# Mutations at the interface between a minibinder and a DUF4263 domain-containing protein

Target, a DUF4263 domain-containing protein from Hyphomicrobiales: MVQKETELEQLKAYLTACNIAIADADIEATERPDFILRTGNRHIGVEVTEYHVSGRRQIEEAWDRLRHLAFERDDYPLNRSVKLYFREMRVPPTRDLDGFINEVIEFTGHNPEIERAAPDAQRHPILARYINRISVTPTKAHRIMWFWNYDAAWVGLLESELISILAQKAKSAVAPASQYWLIIAGGNRLSTLLALMDADQLRIMPDLEDTLAGGPYERVVLLQQPLIDWRRGEGWSNR

Starting minibinder, 66 residues: MKIFNYTSDDGIEVEAIFHSGHLIKALLRDKEGRKGVYVFNTPPEDTEEVYLHVVDFALDLFDEAR

The predicted pose of the binder on its target:
Amino acid sequence: MVQKETELEQLKAYLTACNIAIADADIEATERPDFILRTGNRHIGVEVTEYHVSGRRQIEEAWDRLRHLAFERDDYPLNRSVKLYFREMRVPPTRDLDGFINEVIEFTGHNPEIERAAPDAQRHPILARYINRISVTPTKAHRIMWFWNYDAAWVGLLESELISILAQKAKSAVAPASQYWLIIAGGNRLSTLLALMDADQLRIMPDLEDTLAGGPYERVVLLQQPLIDWRRGEGWSNR
Amino acid sequence: MKIFNYTSDDGIEVEAIFHSGHLIKALLRDKEGRKGVYVFNTPPEDTEEVYLHVVDFALDLFDEAR
């Protein structure tokens, strides 16, 4: 039910941004599609989904939890920026979390300024198990300044991720409705961020255009700032 | 929103832009036209020091991706 409430808020945000007036009584929540909009004599099926880079959400949540646990330590070294270069895109498992944090804190206490050091497996065996390098830099910021090498998003995969979402969601456009809309909502996590696109960039992606043209949707919406949608017969526009 | 521009000794251009939700986007381009886009979850402070730490890490990741 929390997911359905969020999806409704996202649908309403799109309607508001486009100055589309539809009364709440004319928005029906269903299982498939997520919503049916009653407008005039038409029913519009709407699917709402979140944009994400494959496989990253769970890992980001685990990283946020690790950073939170480290920040709550009373021996957390303030005035240090720590860069952790993980061997794999994964966070230490629960059994190693405390030991990992202890070893990072001890390392930064003994090395207040060091660049891309390899952990000593005898002194810091848990650290060495999960990271290949660690950098420590003094800082005046008094916040959690732990970064990891997977804090980044890579833009070059965006077209393929959008095509994948379109292909997956097209299977849901089977209910009797006069047209179908897909709303792809951006978030404020690295794995859900859509903030790299404008309409001109999308227009020159021919594989994406072929997918849209051959698919079931009358509108495909990238719900982010700025709002962008594709409309059948018109193409991509900034809204 | 604050835009921070930096050019490395190797001529890599970096543009660091504050996004909502404590995110800084770093756009990188080398002399050969290779591009990188990295987004970092940062402290909520919009200070030059935070941008410099982001730029330094983005350059390091960009070099590793070669």
């Amino acid at each position: 039910m929390v997911q359905k409430e969020t999806e409704l808020e996202q649908l309403k945000a799109y309607l508001t941004a486009c100055n589309i007036a539809i009364a709440d009584a004319d928005i029906e929540a269903t299982e498939r599609p997520d919503f049916i909009l009653r407008t005039g004599n038409r029913h519009i099926g709407v699917e709402v989904t979140e944009y994400h880079v494959s496989g990253r959400r769970q890992i980001e949540e685990a990283w946020d939890r690790l950073r939170h646990l480290a920040f709550e330590r009373d021996d957390y070294p303030l005035n240090r920026s720590v860069k952790l270069y993980f061997r794999e895109m994964r966070v230490p498992p629960t059994r190693d979390l405390d030991g990992f944090i202890n070893e990072v804190i001890e390392f930064t206490g003994h090395n207040p300024e060091i660049e891309r050091a390899a952990p000593d497996a005898q002194r810091h065996p848990i650290l060495a198990r999960y990271i290949n390098r660690i950098s420590v830099t003094p800082t005046k910021a008094h916040r959690i300044m732990w970064f990891w090498n997977y804090d980044a998003a890579w833009v070059g995969l965006l077209e393929s991720e959008l095509i994948s979402i379109l292909a997956q969601k097209a299977k849901s456009a089977v209910a009797p409705a006069s047209q179908y809309w897909l709303i792809i909502a951006g978030g404020n996590r690295l794995s859900t961020l859509l903030a790299l696109m404008d309409a001109d960039q999308l227009r020159i992606m021919p594989d994406l255009e072929d997918t849209l043209a051959g698919g079931p949707y009358e509108r495909v919406v990238l719900l982010q700032q700025p709002l962008i949608d594709w409309r059948r017969g018109e193409g991509w526009s900034n809204r | 929103m604050k835009i921070f521009n930096y050019t490395s000794d190797d001529g890599i251009e970096v543009e660091a832009i504050f996004h909502s939700g404590h995110l800084i986007k770093a756009l990188l381009r080398d002399k050969e036209g290779r591009k990188g886009v990295y987004v970092f979850n940062t402290p909520p402070e919009d200070t030059e020091e935070v941008y410099l730490h982001v730029v330094d890490f983005a350059l390091d990741l960009f070099d590793e991706a070669r």

In the starting complex, the binder's helix lay across target strands bearing K83, Y85 and F147, with its acidic residues reaching target K83, R116 and R133. Binder strands 3 and 4 met a hydrophobic patch formed by target V155, L190 and L193. All structures and effects described here were predicted, not measured, and real binding may differ. Each mutant was compared with its parent, the best design up to that point.

## The helix and its neighbouring strands

D56N+F57H altered binder D56, which formed a salt bridge with target K83, and F57, which lay against target K83, Y85, F147, W148 and N149. Predicted binding came out weaker than for the parent. The mutant could not be placed reliably, perhaps because it gave up both a charge and hydrophobic surface.

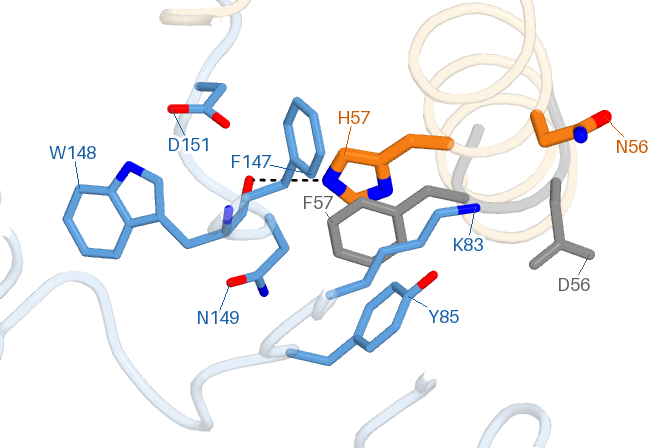
D56N+F57H near target K83, Y85 and F147, with old side chains gray, new ones orange and target residues blue. Dashes in these pictures mark polar contacts in a single prediction; the text follows the consensus of the predictions, so the two can differ.

K25I+D56G replaced a lysine that grazed target L196 and the aspartate paired with target K83. The modelled interface was likely worse than the parent's. No dependable binding mode emerged; glycine cannot form the salt bridge and may also have loosened the helix.

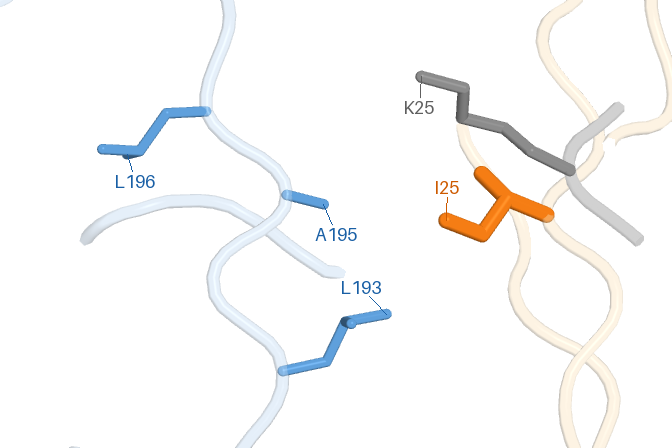
K25I beside target L193, A195 and L196.

V39S+D60N changed a valine resting on target L190 and L193 and an aspartate bonded to target Y85 and R116. The mutant was expected to underperform the parent. Its position was uncertain, but serine suits a leucine patch poorly, and asparagine lacks the charge to pair with arginine.

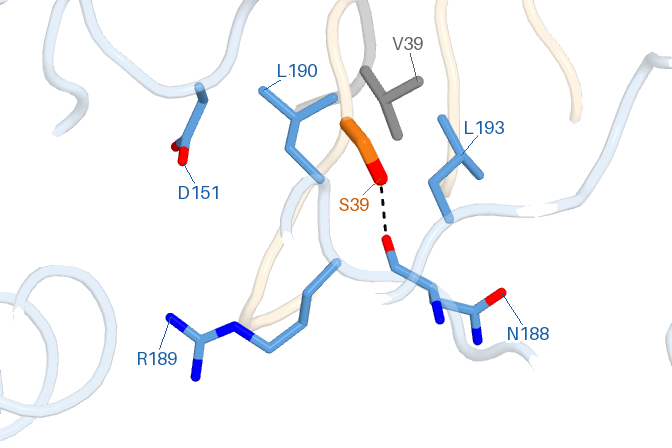
V39S beside target L190 and L193.

E49Q+E64K replaced two glutamates, the first hydrogen-bonded to target T139 and the K140 backbone, the second paired with target R133. Computed binding was weaker than for the parent. No clear pose was found, though a lysine facing R133 would plausibly be repelled.

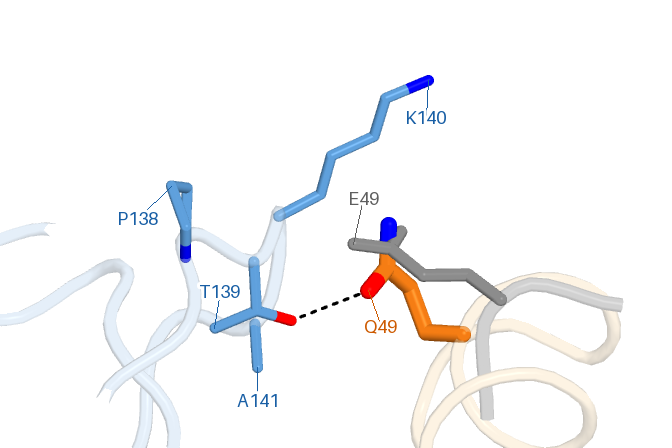
E49Q near target T139 and K140.

Y38H+F57L exchanged the ring touching target A152 and the ring lying against target Y85, F147 and W148. The predicted interface was far worse than the parent's. The placement was unresolved. Leucine may have covered the aromatic patch poorly, but its effect could not be separated from that of Y38H.

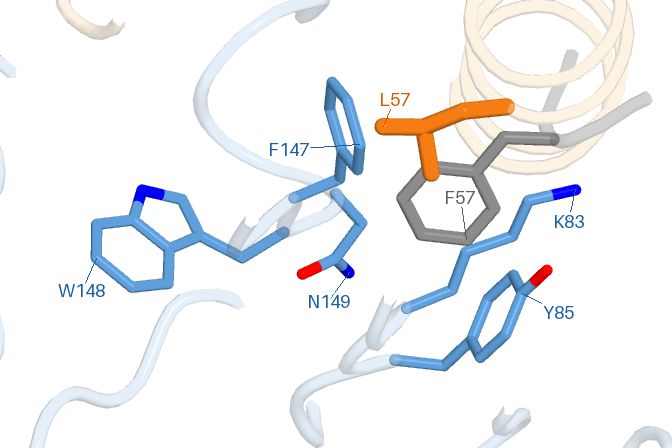
F57L against target Y85, F147 and W148.

E45S+H53F altered a loop glutamate paired with target R143 and a histidine that hydrogen-bonded to target S81 and touched T137 and M145. This binder was predicted to fall short of the parent. It had no trustworthy pose, possibly because neither replacement could reproduce the original polar interaction.

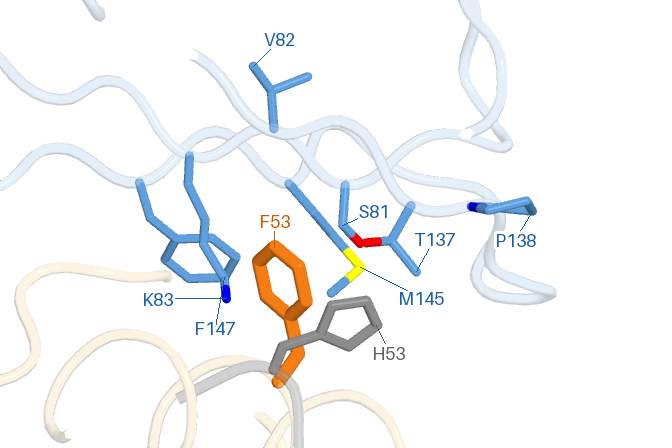
H53F near target S81, T137 and M145.

Y38R+D60E changed the tyrosine on target A152 and lengthened the acid that engaged target Y85 and R116. Modelled binding came out weaker than for the parent. The geometry remained uncertain; the longer acid may have fitted badly, or the arginine may have been responsible.

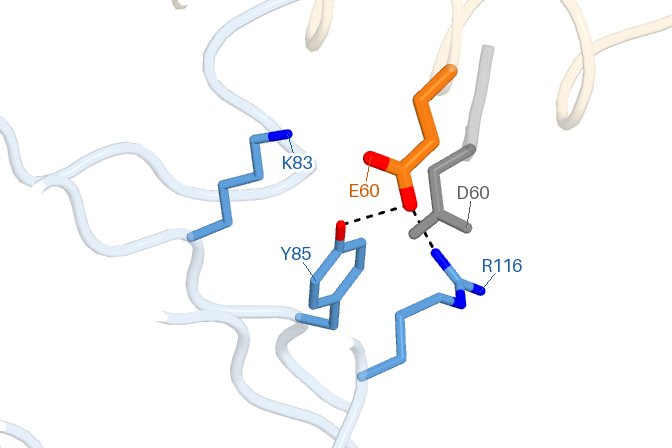
D60E near target K83, Y85 and R116.

V37I+E49Y enlarged the valine touching target V155 and replaced the glutamate at target T139 and K140. The computed interface was likely poorer than the parent's. New contacts could not be assigned, although tyrosine seemed unlikely to preserve the glutamate's hydrogen bonds.

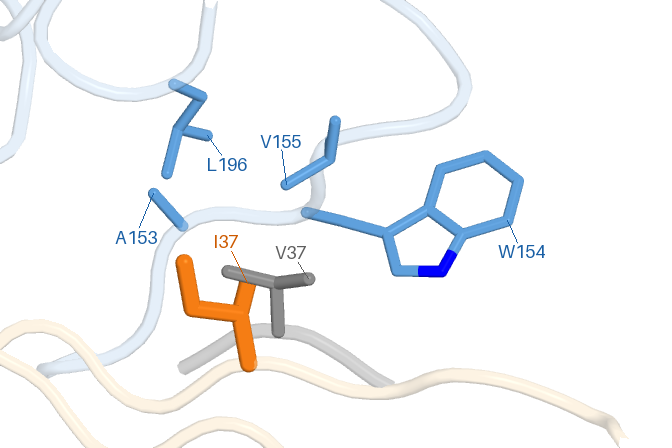
V37I, laid onto the parent's pose, near target W154 and V155.

P43L+D60Y replaced a loop proline lying against target R143 and the aspartate at target Y85 and R116. The mutant was expected to bind less well than the parent. It found no settled position, with a lost salt bridge and a more flexible loop both possible causes.

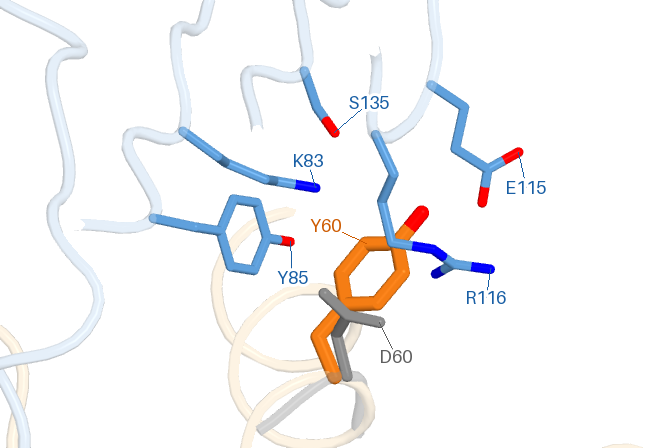
D60Y, laid onto the parent's pose, near target Y85 and R116.

E49V+E64L substituted hydrophobic residues for the glutamates that met target T139 and R133. Binding was predicted to be weaker than for the parent. The pose was again undefined, and these polar target residues probably preferred polar partners.

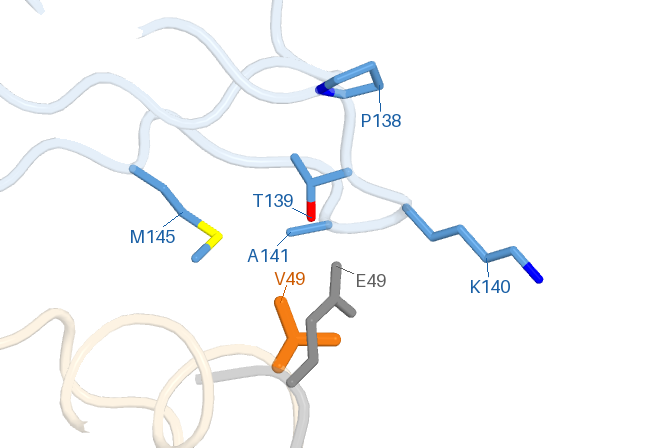
E49V near target T139, K140 and M145.

F57K+E64F changed the ring on the target's aromatic patch and the glutamate contacting target Y85 and R133. The modelled interface was likely inferior to the parent's. No reliable arrangement resulted; the lysine may have been unwelcome beside target K83, and phenylalanine could not replace a salt bridge.

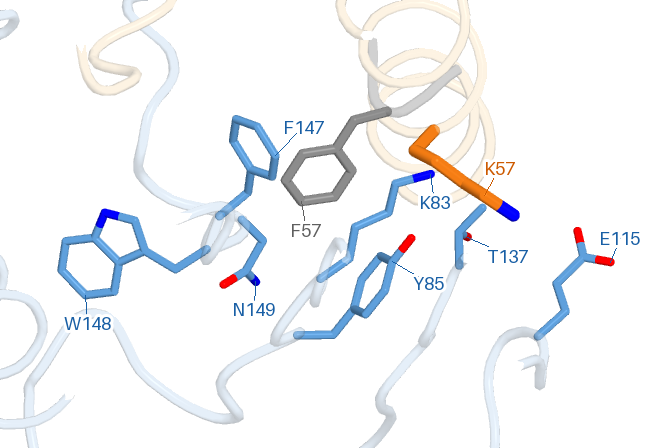
F57K, laid onto the parent's pose, near target K83, Y85 and F147.

## Around strands 3 and 4

L23M+R29K, still made from the starting design, altered two strand 3 residues: L23 touched target L193, whereas R29 had no lasting contact. The mutant was predicted to outbind the parent by a wide margin and became the new parent.

The binder shifted, settling M23 against target Y150, N188, R189 and L190, while K29 only brushed target M197. Binder M1, I3 and E15 gained contacts with target Q225, although earlier contacts, including that of binder V37 with target V155, were lost. The longer, flexible methionine plausibly favored this arrangement, but neither mutation was tested alone.

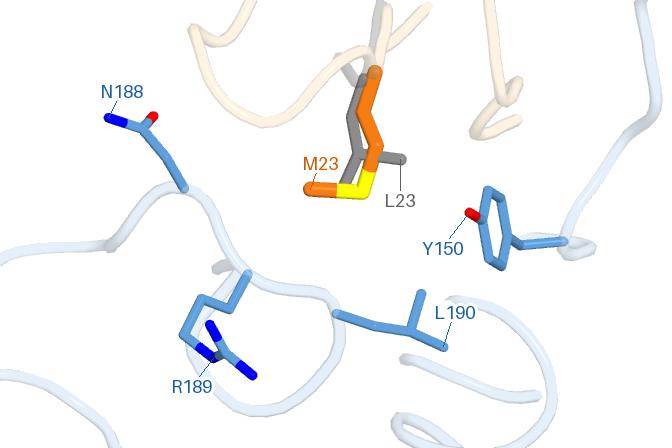
L23M near target Y150, N188, R189 and L190, with the old binder laid onto the new pose.

V37M+V54L enlarged binder V37, now against target A195 and M197, and V54, against target F147. Predicted binding came out far weaker than for the parent. Binder L54 stayed on F147, but M37 moved to target L193 and L196, and the shifted binder lost contacts with target Q225. The added bulk may have prevented it from seating as before.

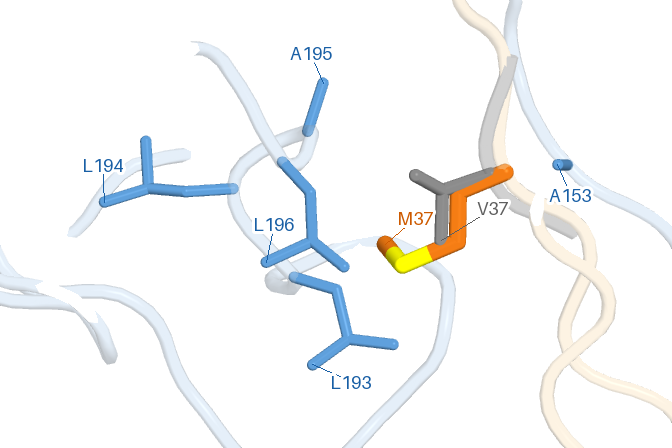
V37M near target L193 and L196, with the old binder laid onto the new pose.

M23S+F40I replaced the methionine lying against target Y150 and N188 to L190, and the phenylalanine now touching target N149. The computed interface was far worse than the parent's. Binder S23 made no persistent contact, I40 moved to target F147, and contacts with target Q225 disappeared as the pose changed. Serine was probably too short to fill the methionine's place.

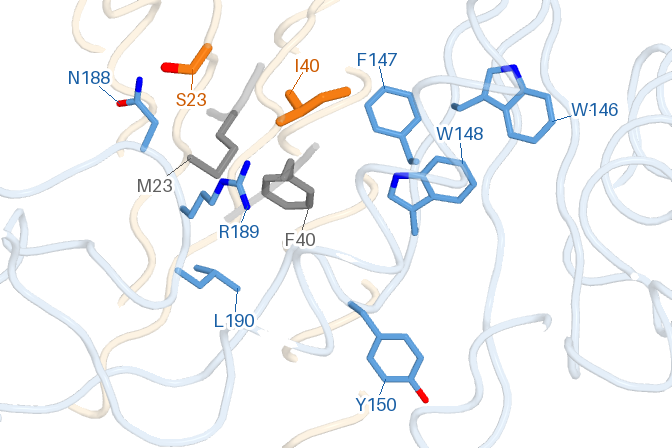
M23S+F40I near target F147, Y150, R189 and L190.

F40M+E64K changed the ring on target N149 and the glutamate that now bridged target R116 and R133. The mutant was expected to fall far below the parent. Binder M40 lay on target M145 and F147, K64 had no stable partner, and the displaced binder gave up contacts with target Q225. Charge reversal beside the arginines likely contributed.

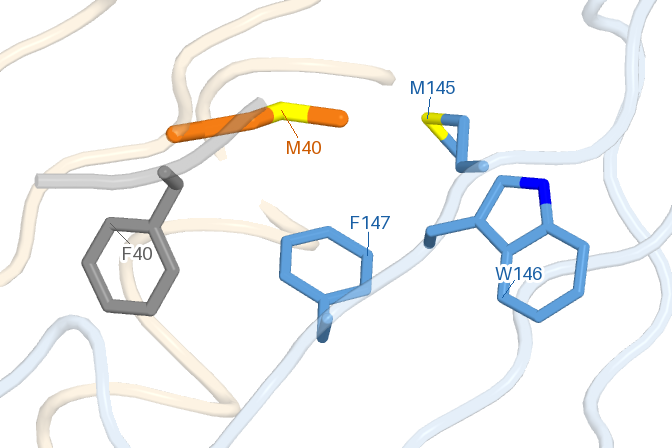
F40M near target M145, W146 and F147, with the old binder laid onto the new pose.

K25R+F40L replaced a lysine now hydrogen-bonded to the backbone of target L194 and Q225, together with the ring on target N149. Modelled binding was far weaker than for the parent. In a shifted pose, binder R25 rested on target L193 without those bonds, and L40 met target F147. Arginine's broad tip may not have fitted where lysine's compact amine did.

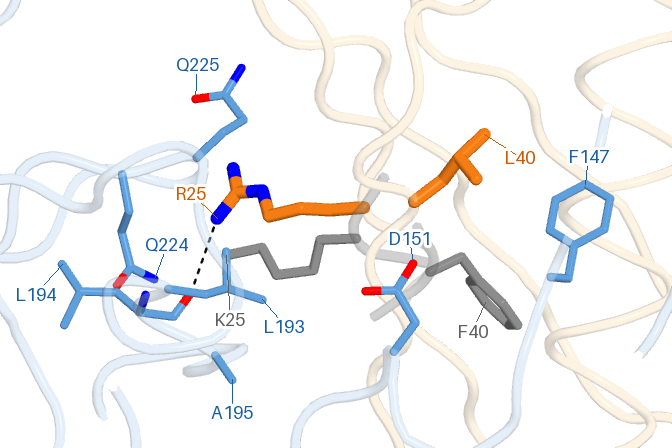
K25R+F40L near target F147, L193, L194 and Q225.

## The periphery, strand 4 and the helix end

D10E+A16L altered a loop residue and a strand 2 residue, neither in regular contact with the target. The predicted interface was likely better than the parent's, and both mutations were carried forward. Neither new side chain engaged the target. Elsewhere, binder H19, V39 and P43 gained contacts with target N188, V155 and W146, respectively, while binder H53 and D56 lost their bonds to target S81 and K83. The contacts did not explain the gain, which may have been indirect.

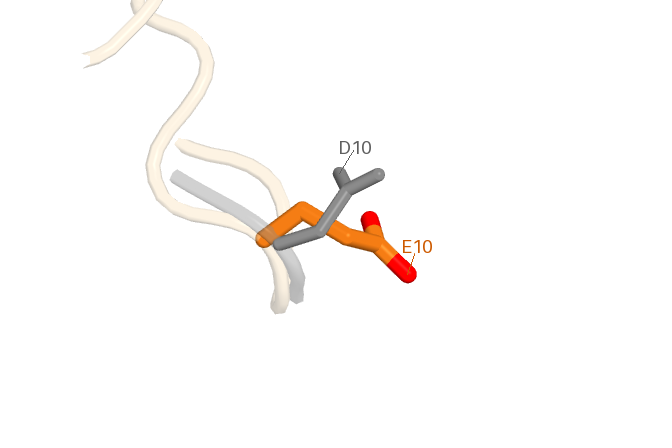
D10E, with no target residue close enough to be drawn.

F40H+E64D changed the ring on target N149 and shortened the acid bridging target R116 and R133. The mutant was predicted to underperform the parent severely. Binder H40 moved to target F147, D64 retained only R116, and the pose shifted at the expense of contacts with target Q225 and N188. Aspartate was probably too short to span both arginines.

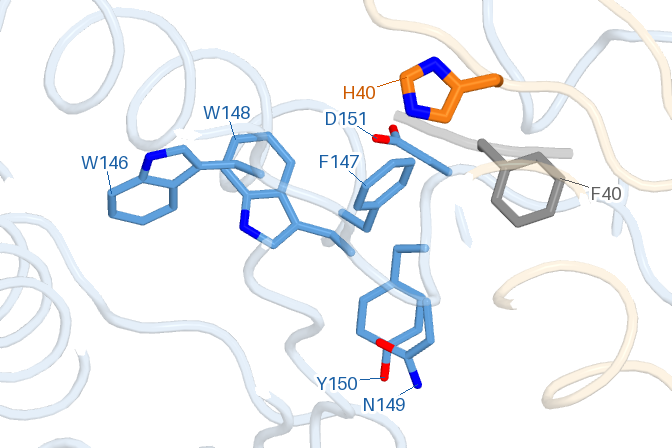
F40H near target F147, W148 and N149.

## The interface as a whole

The best design overall carried D10E+A16L+L23M+R29K and was predicted to bind far better than the starting design, with a confidently modelled interface.

Final sequence: MKIFNYTSDEGIEVELIFHSGHMIKALLKDKEGRKGVYVFNTPPEDTEEVYLHVVDFALDLFDEAR

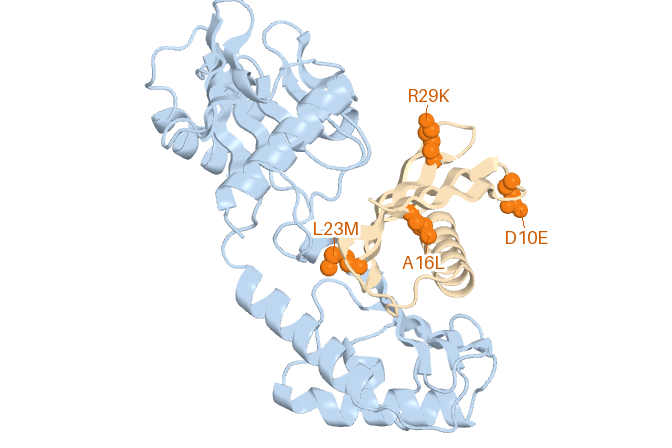
The final complex, with the target pale blue, the binder pale orange and the side chains that differ from the start as orange spheres.

On the binder's helix, the predictions favored phenylalanine at 57 against target Y85, F147 and W148, flanked by acids: E49 for target T139, D60 for Y85 and R116, and E64 for R116 and R133. On its strands, they favored a long, flexible hydrophobic residue at 23, lysine at 25 for the target backbone, compact valines at 37 and 39, and phenylalanine at 40.

They disfavored neutralizing, reversing or resizing those acids, replacing F57 or F40, and shifting the binder's early strands away from target Q225. Every F40 replacement moved from target N149 to F147 in a much weaker predicted complex. Because all mutations came in pairs, the preferences at individual positions remained inferences.